# Changing an antibody's interface with an acyl carrier protein

The target is an acyl carrier protein from Cystobacterineae, possibly one domain of a larger protein. The site spans helices and loops, mixing hydrophobic side chains with charges of both signs.

Target sequence: MTDGFFSGIARKLGFASEEKPHIIPDEAGLRAWLVQWLAKQIKVEPSQIDTAKRFDEYGLDSRVAVQVSGELEKIIERRLSPALLFEYPTIDELAKALAKDTAEQSDAVEA

Starting antibody Fv: VH: EVQLLESGGGLVQPGGSLRLSCAASGLTRYLERMTWVRQAPGKGLEWVSGINRDGTRIYYADSVKGRFTISRDNSKNTLYLQMNSLRAEDTAVYYCAKEDLSIMSIDYWGQGTLVTVSS VL: DIQMTQSPSSLSASVGDRVTITCRSSQGIINVLAWYQQKPEKAPQSLIYAADSLQSGVPSRFSGSGSGTDFTLTISNLQPEDFATYYCQQYHRGVLTFGGGTKVEIK

Predicted complex (target, then binder):
Amino acid sequence: MTDGFFSGIARKLGFASEEKPHIIPDEAGLRAWLVQWLAKQIKVEPSQIDTAKRFDEYGLDSRVAVQVSGELEKIIERRLSPALLFEYPTIDELAKALAKDTAEQSDAVEA
Amino acid sequence: EVQLLESGGGLVQPGGSLRLSCAASGLTRYLERMTWVRQAPGKGLEWVSGINRDGTRIYYADSVKGRFTISRDNSKNTLYLQMNSLRAEDTAVYYCAKEDLSIMSIDYWGQGTLVTVSS
Amino acid sequence: DIQMTQSPSSLSASVGDRVTITCRSSQGIINVLAWYQQKPEKAPQSLIYAADSLQSGVPSRFSGSGSGTDFTLTISNLQPEDFATYYCQQYHRGVLTFGGGTKVEIK
């Protein structure tokens, strides 16, 4: 087993630089992601999103709830139900709830 | 591990009141809802009421709306059900239960406490 | 109001059988259906969540399927400890609704 100069450098750089650890967003990051997501769904600029307005007032239905919960699962790396958009029906409420759940789950794992 | 222990059941006359308590331990998820489910003797399960972690979402079954009040005290990890204007059809075993809101399913149940409404 | 119709209300089966229990919702739901097992004089226990996902510790002979309005719990290779009453449950806008239950008895 012999690492050439270029082979050794590329292997180390590739491992270290291309595989960043996944970081679960905090409340602000989740809010920002949801704003971008909703703006895309209804085809408006992100600045037009009211984070305190209910999802159903934007005309979003349960099909969209399934889509966003699936995307959120990838971001927070745990199971989510589409029904959460009914329990926390605004971007502000959902982002806060997800961030609080992440914080409490992290504390439980470390203990 | 989540553990749930109900208390406060007993015999009460129609029109009376009773307060159930559920002592909870091991709650580690913010995305949870505490709920009461009852089962009349020989009958199926009936959901009664639910309350999320911070009390901003509270729901009741139509059969108890206006008569029962759910509440929780997170500093004591205790869930309550105040039952007023009790009727014979409220006779049941009352289970305290924990829902995981990320899957919308009950994942832990208490042992139940019996409420009997009889003259 | 969403109504859950669970069928059959009871069935008789032998150890080793495959049994199938169905739940039907009066309206389409978003796969928040759960299944519970209850043995006599015991609290219920979770079996299935999200229509098809097994709870931790549940044997693989249990399976769930379905979407929309029609859901099925299947028990393959029925064991003596599986004789119990089974309930489906759905969530809709804050309210839980249980099916009427299916009692699985020894034939």

Antibody residues are marked HC (heavy chain) or LC (light chain) and numbered sequentially along each chain; unmarked residues belong to the target. Every structure, gain, loss and neutral result here is a computational estimate, not a measurement. Each mutant is built from the baseline, the best design so far.

## LC Val32Glu

LC Val32, in CDR-L1, only brushes the target's Ser81 and Ala83. Relative to the baseline, glutamate makes the predicted interaction stronger.

LC Glu32 forms a hydrogen bond with Ser81, which valine's side chain cannot do, and this probably explains the gain. The mutant becomes the baseline.

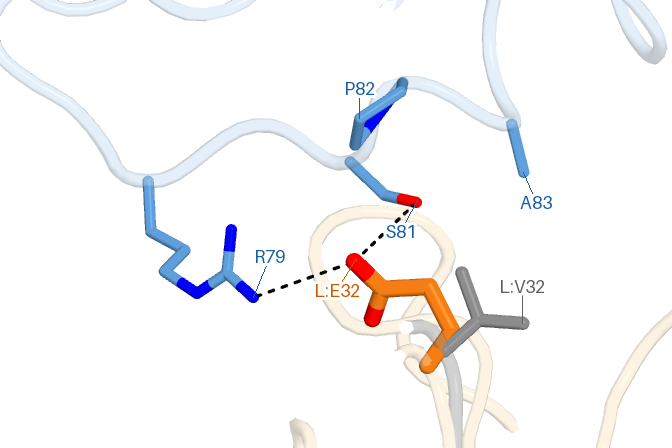
LC Val32Glu beside Arg79, Ser81, Pro82 and Ala83, with the old side chain gray, the new one orange and target residues blue. Throughout, dashed lines are the polar contacts of just the one model drawn; the text counts only contacts that most of the models share.

## HC Ser102Gly and LC Arg93Tyr

HC Ser102, in CDR-H3, shares a backbone-to-backbone hydrogen bond with Ser81, while LC Arg93, in CDR-L3, grazes Phe86. Basically, the pair pushes predicted binding sharply downward.

The complex cannot be modelled reliably, so contacts offer no explanation. The baseline stays.

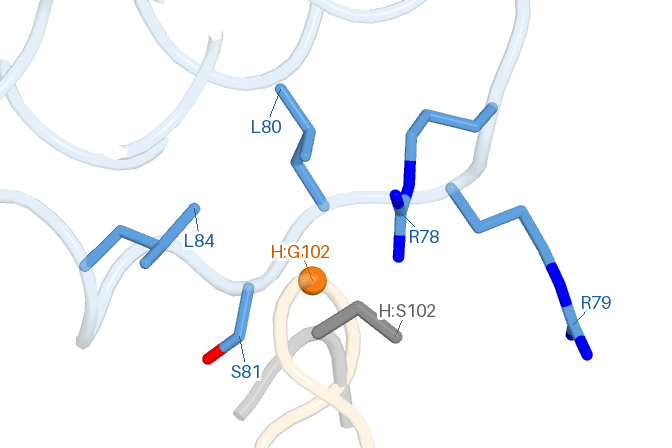
HC Ser102Gly near Arg78, Arg79, Leu80, Ser81 and Leu84.

## HC Ser102Gly and LC Val95Leu

The same change beside Ser81 now accompanies one at LC Val95, which has no lasting target contact. Predicted consequence of the pair: greatly weakened binding.

HC Gly102 keeps the backbone bond, and LC Leu95 makes no steady contact. HC Asp100 gains a salt bridge to Arg78, and LC Glu32 replaces LC Tyr91 against Ala83, but HC Leu31 loses its packing with Tyr88 and Ala97. The loops may have shifted unfavorably. Neither change is kept.

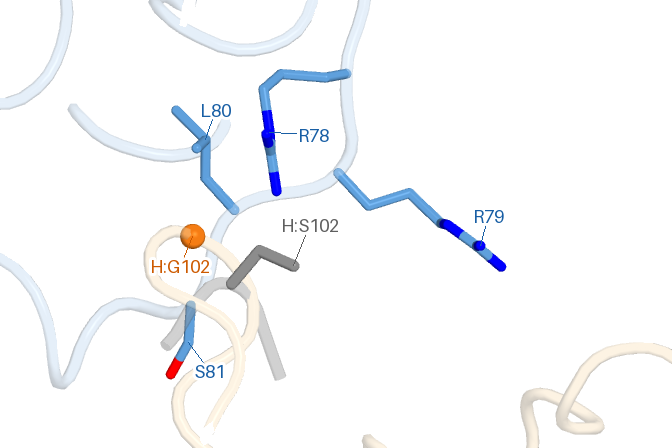
HC Ser102Gly beside the target stretch from Arg78 to Ser81.

## HC Arg33His

HC Arg33, in CDR-H1, forms a salt bridge with Glu87. Relative to the baseline, histidine makes the computed interaction far weaker.

No dependable arrangement emerges. Histidine is shorter and mostly uncharged, so it probably cannot maintain the bridge. Arginine stays.

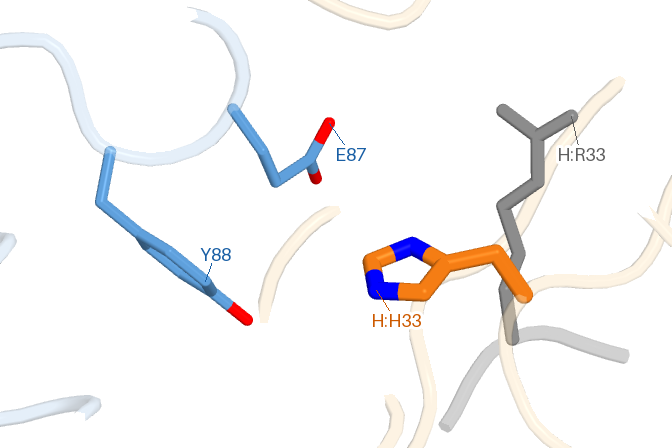
HC Arg33His with Glu87 and Tyr88.

## HC Arg29Pro and HC Leu31Val

HC Arg29 makes a salt bridge with Asp101 and a hydrogen bond with Gln105, close to the like-charged Arg78. HC Leu31 nestles against Leu84, Tyr88, Ala97 and Asp101, its backbone bonding to the last. Basically, these CDR-H1 changes drive expected binding steeply downward.

The new contacts are uncertain. Proline removes a charge and constrains the backbone, while valine shortens a hydrophobic side chain; either could be responsible. Both are dropped.

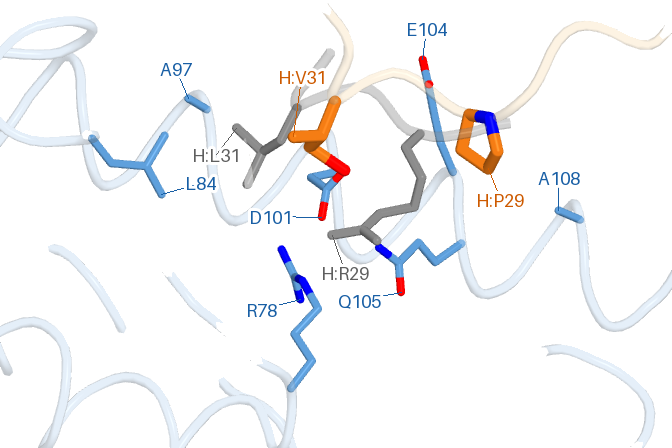
HC Arg29Pro and HC Leu31Val among Arg78, Leu84, Ala97, Asp101 and Gln105.

## LC Glu32Arg and LC Gly94Asp

LC Glu32 hydrogen-bonds to Ser81, and LC Gly94 lightly touches Glu87. Modelled consequence of the two changes: much weaker binding.

The antibody's placement is unresolved. Arginine may disrupt the Ser81 bond, and aspartate may repel Glu87, but their effects cannot be separated. The baseline stands.

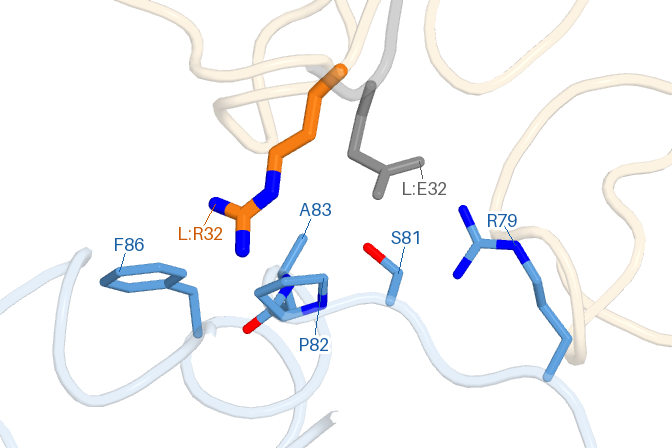
LC Glu32Arg laid onto the baseline pose, near Arg79, Ser81, Ala83 and Phe86.

## HC Ser102Gly

HC Ser102, the backbone partner of Ser81, now changes alone. Relative to the baseline, glycine makes the predicted interaction neither appreciably stronger nor weaker.

The Ser81 bond persists, presumably because it needs no side chain. HC Gly102 adds a backbone hydrogen bond to Arg79, and HC Arg29 and HC Asp100 gain contacts with Arg78, without evident benefit. The earlier losses therefore seem to involve LC Arg93Tyr and LC Val95Leu, at least alongside this glycine. The baseline keeps serine.

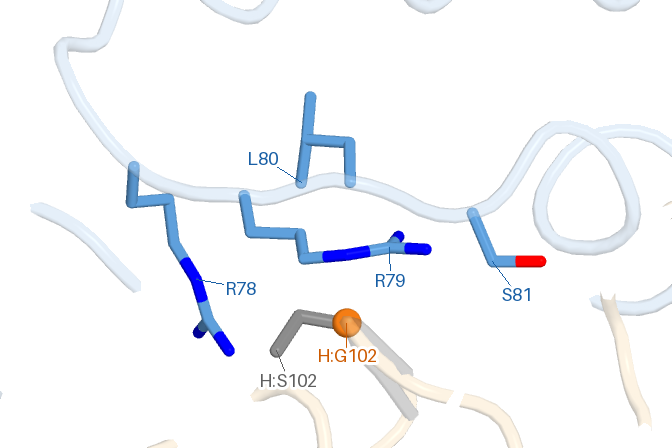
HC Ser102Gly with Arg78, Arg79, Leu80 and Ser81.

## HC Leu31Lys, HC Tyr59Leu and HC Ser102Phe

HC Leu31 rests on the patch around Leu84, HC Tyr59 in CDR-H2 skims Glu87, and HC Ser102 bonds to Ser81. Basically, the trio pushes computed binding far downward.

There is no trustworthy model of the complex. A charge on the hydrophobic patch or a bulky ring beside Ser81 could each be costly. None of the changes is kept.

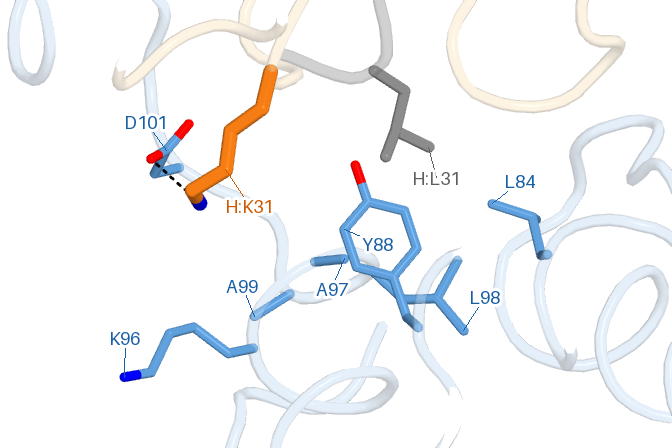
HC Leu31Lys among Leu84, Tyr88, Ala97, Leu98 and Asp101.

## HC Thr28Ser, HC Arg57Thr and HC Leu101Phe

HC Thr28 leans on Ala108. HC Arg57, in CDR-H2, lies near Arg54, contacts Pro89, bonds to the Glu87 backbone and forms a salt bridge with Glu93. HC Leu101 grazes Ser81, Leu84 and Tyr88. Expected consequence of the three changes: weakened binding.

HC Thr57 retains only the Glu87 bond. HC Ser28 merely brushes Glu104 and Ala108, as HC Phe101 does Leu80, Ser81 and Leu84. Lost packing and charge pairing plausibly account for the decline. The baseline is unchanged.

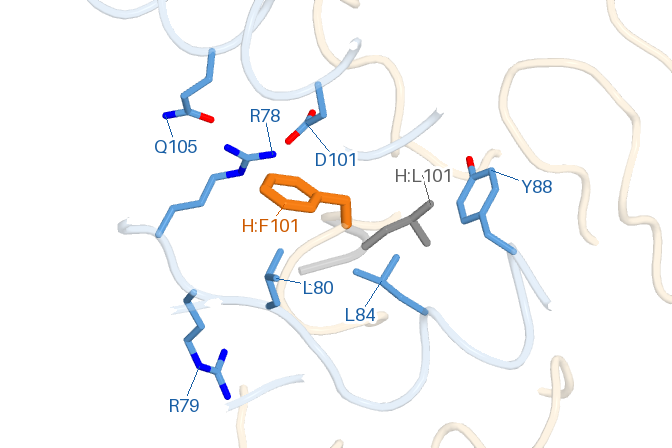
HC Leu101Phe near Arg78, Leu80, Leu84 and Tyr88.

## HC Ser102Gly, LC Tyr91Glu and LC Arg93Tyr

LC Tyr91, in CDR-L3, sits against Ala83 and Glu87 and hydrogen-bonds to the latter. HC Ser102 bonds to Ser81, and LC Arg93 just reaches Phe86. Relative to the baseline, the combination makes the modelled interaction stronger.

HC Gly102 keeps its backbone bond, LC Tyr93 packs against Phe86, and LC Glu91 has no steady target contact. Glu87 gains hydrogen bonds from HC Asn52 and HC Tyr59.

Without LC Tyr91Glu, the other two changes fare far worse on the same baseline, so it makes the difference in this setting. Perhaps removing its ring lets the neighboring contacts settle. All three changes enter the baseline.

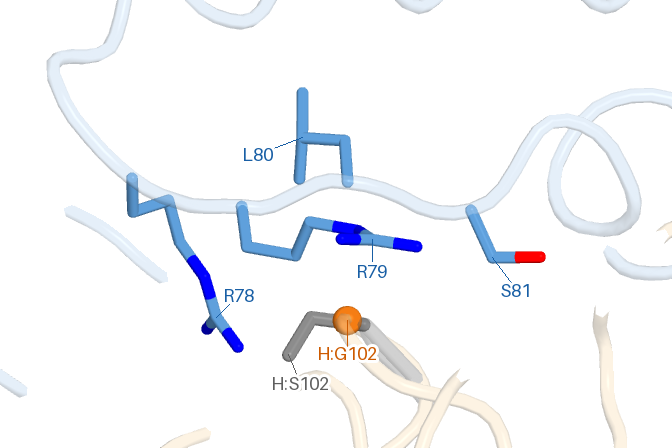
HC Ser102Gly alongside target residues Arg78 through Ser81.

## HC Leu31His

HC Leu31 still contacts Leu84, Tyr88, Ala97 and Asp101. Basically, histidine sends predicted binding sharply downward.

The resulting geometry is uncertain, but this mutant isolates the position. A flat, polar ring probably suits the largely hydrophobic patch poorly. Leucine stays.

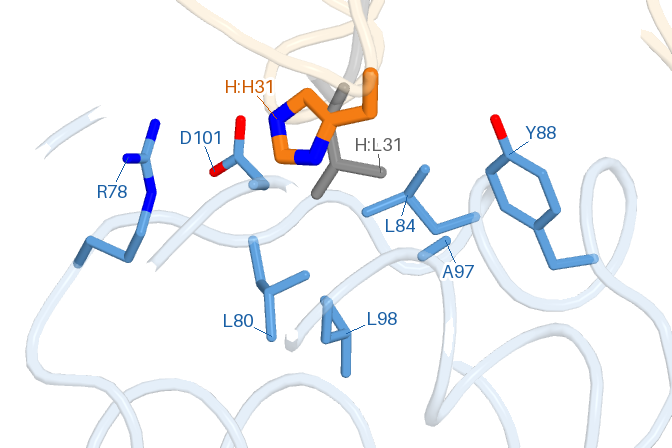
HC Leu31His among Leu80, Leu84, Tyr88, Ala97 and Asp101.

## HC Arg29Trp and HC Gly102Asp

HC Arg29 pairs with Asp101 and contacts Arg78 and Gln105, while HC Gly102 bonds to the Ser81 backbone. Computed consequence of the pair: severely weakened binding.

No reliable complex emerges. Tryptophan cannot form the salt bridge, and aspartate may crowd the backbone pairing despite the target arginines nearby. Neither change is carried forward.

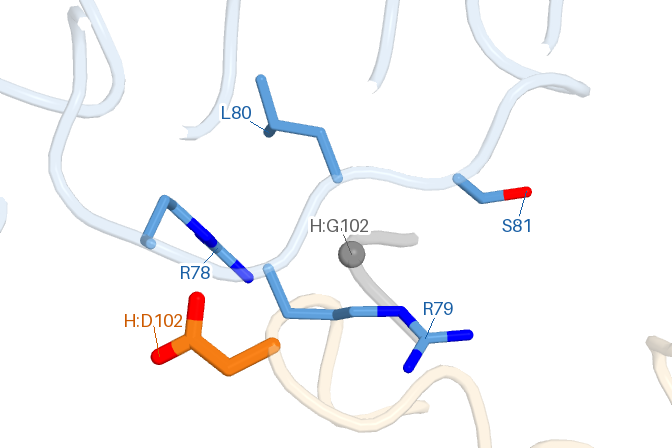
HC Gly102Asp laid onto the baseline pose, beside Arg78, Arg79, Leu80 and Ser81.

## HC Leu31Asn and LC Ala50Glu

HC Leu31 covers the hydrophobic patch, and LC Ala50, in CDR-L2, has glancing contact with Arg79. Relative to the baseline, these changes make the expected interaction much weaker.

New contacts cannot be assigned with confidence. Lost hydrophobic packing would fit the other HC Leu31 mutants, although LC Glu50 may contribute. Both changes are discarded.

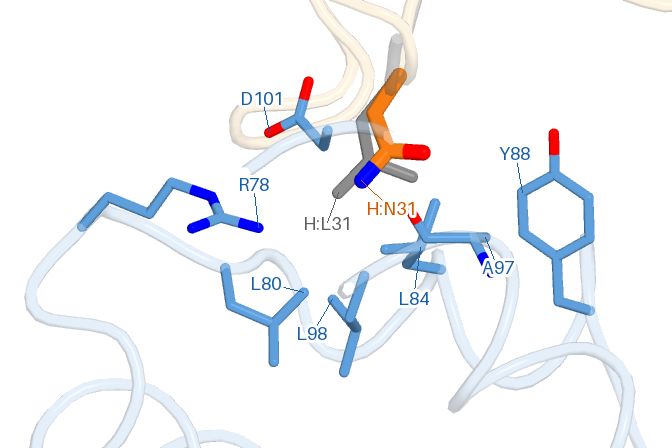
HC Leu31Asn with Leu84, Tyr88, Ala97, Leu98 and Asp101.

## HC Met34Lys and HC Thr56Ser

Neither HC Met34 in CDR-H1 nor HC Thr56 in CDR-H2 contacts the target consistently. Basically, the pair pushes predicted binding upward.

HC Lys34 still has no steady contact, and HC Ser56 only brushes Glu87 and Tyr88. Elsewhere, HC Arg29 trades its Gln105 hydrogen bond for one to the Asp101 backbone. HC Tyr30 gains packing with Glu104 and HC Asn52 with Glu87, while HC Thr28 loses its packing with Ala108. The benefit may be indirect, as the contacts do not clearly explain it. Both changes join the baseline.

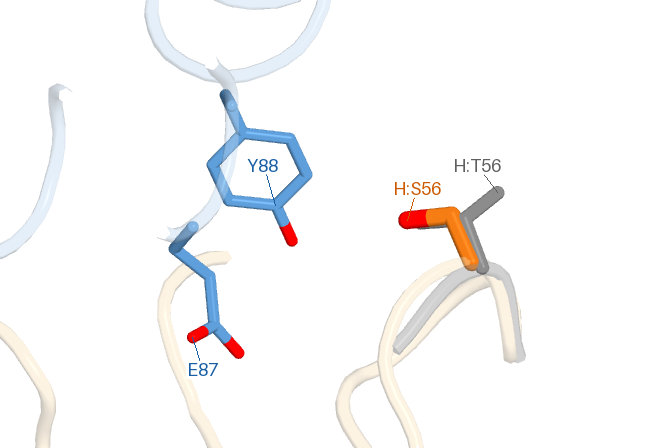
HC Thr56Ser near Glu87 and Tyr88.

## HC Arg53Thr and HC Asp100Arg

HC Arg53 forms a salt bridge with Glu104, and HC Asp100 forms one with Arg78. Predicted consequence of changing both: greatly weakened binding.

The complex is not confidently placed. Both bridges are presumably lost, and HC Arg100 may also repel Arg78. The baseline is retained.

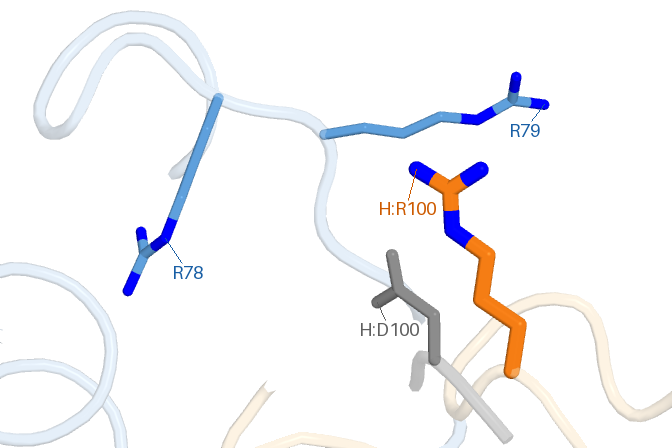
HC Asp100Arg with Arg78 and Arg79.

## The resulting design

The best design carries HC Met34Lys, HC Thr56Ser, HC Ser102Gly, LC Val32Glu, LC Tyr91Glu and LC Arg93Tyr. Its predicted binding is far better than the starting antibody's, and its interface is modelled with confidence.

Final sequence: VH: EVQLLESGGGLVQPGGSLRLSCAASGLTRYLERKTWVRQAPGKGLEWVSGINRDGSRIYYADSVKGRFTISRDNSKNTLYLQMNSLRAEDTAVYYCAKEDLGIMSIDYWGQGTLVTVSS VL: DIQMTQSPSSLSASVGDRVTITCRSSQGIINELAWYQQKPEKAPQSLIYAADSLQSGVPSRFSGSGSGTDFTLTISNLQPEDFATYYCQQEHYGVLTFGGGTKVEIK

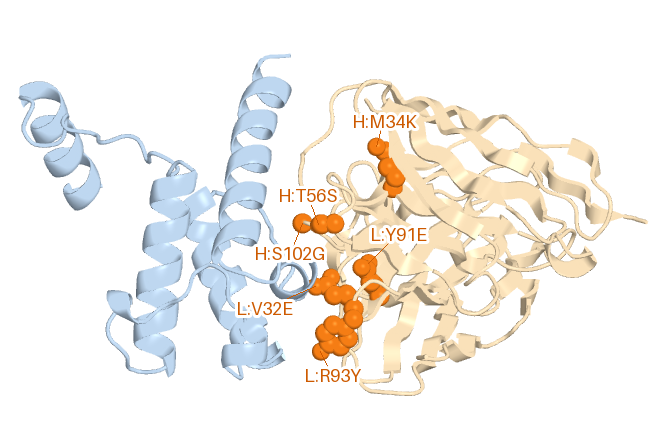
The whole final complex, with the target pale blue, the antibody pale orange and side chains that differ from the start as orange spheres.

## What this target wants from a binder

The predictions favor a hydrophobic anchor surrounded by matched charges. HC Leu31 supplies the anchor against Leu84, Tyr88 and Ala97, with HC Tyr30 lying along the helix from Ala97 to Glu104. Positive HC Arg29, HC Arg33 and HC Arg53 meet Asp101, Glu87 and Glu104 respectively, while negative HC Asp100 meets Arg78. Of these, only HC Leu31 and HC Arg33 are tested by single changes.

Around Ser81, the predictions favor a hydrogen-bonding glutamate at LC position 32 and a small residue, glycine or serine, at HC position 102. HC Asn52, HC Arg57 and HC Tyr59 supply hydrogen bonds to Glu87. An aromatic LC Tyr93 against Phe86 is favored only in the combination that includes LC Tyr91Glu.

The predictions argue against polar or charged replacements for HC Leu31 and against removing or reversing the salt-bridging charges. With less certainty, since these come only in combinations, they also disfavor extra bulk at HC position 102 and LC position 95.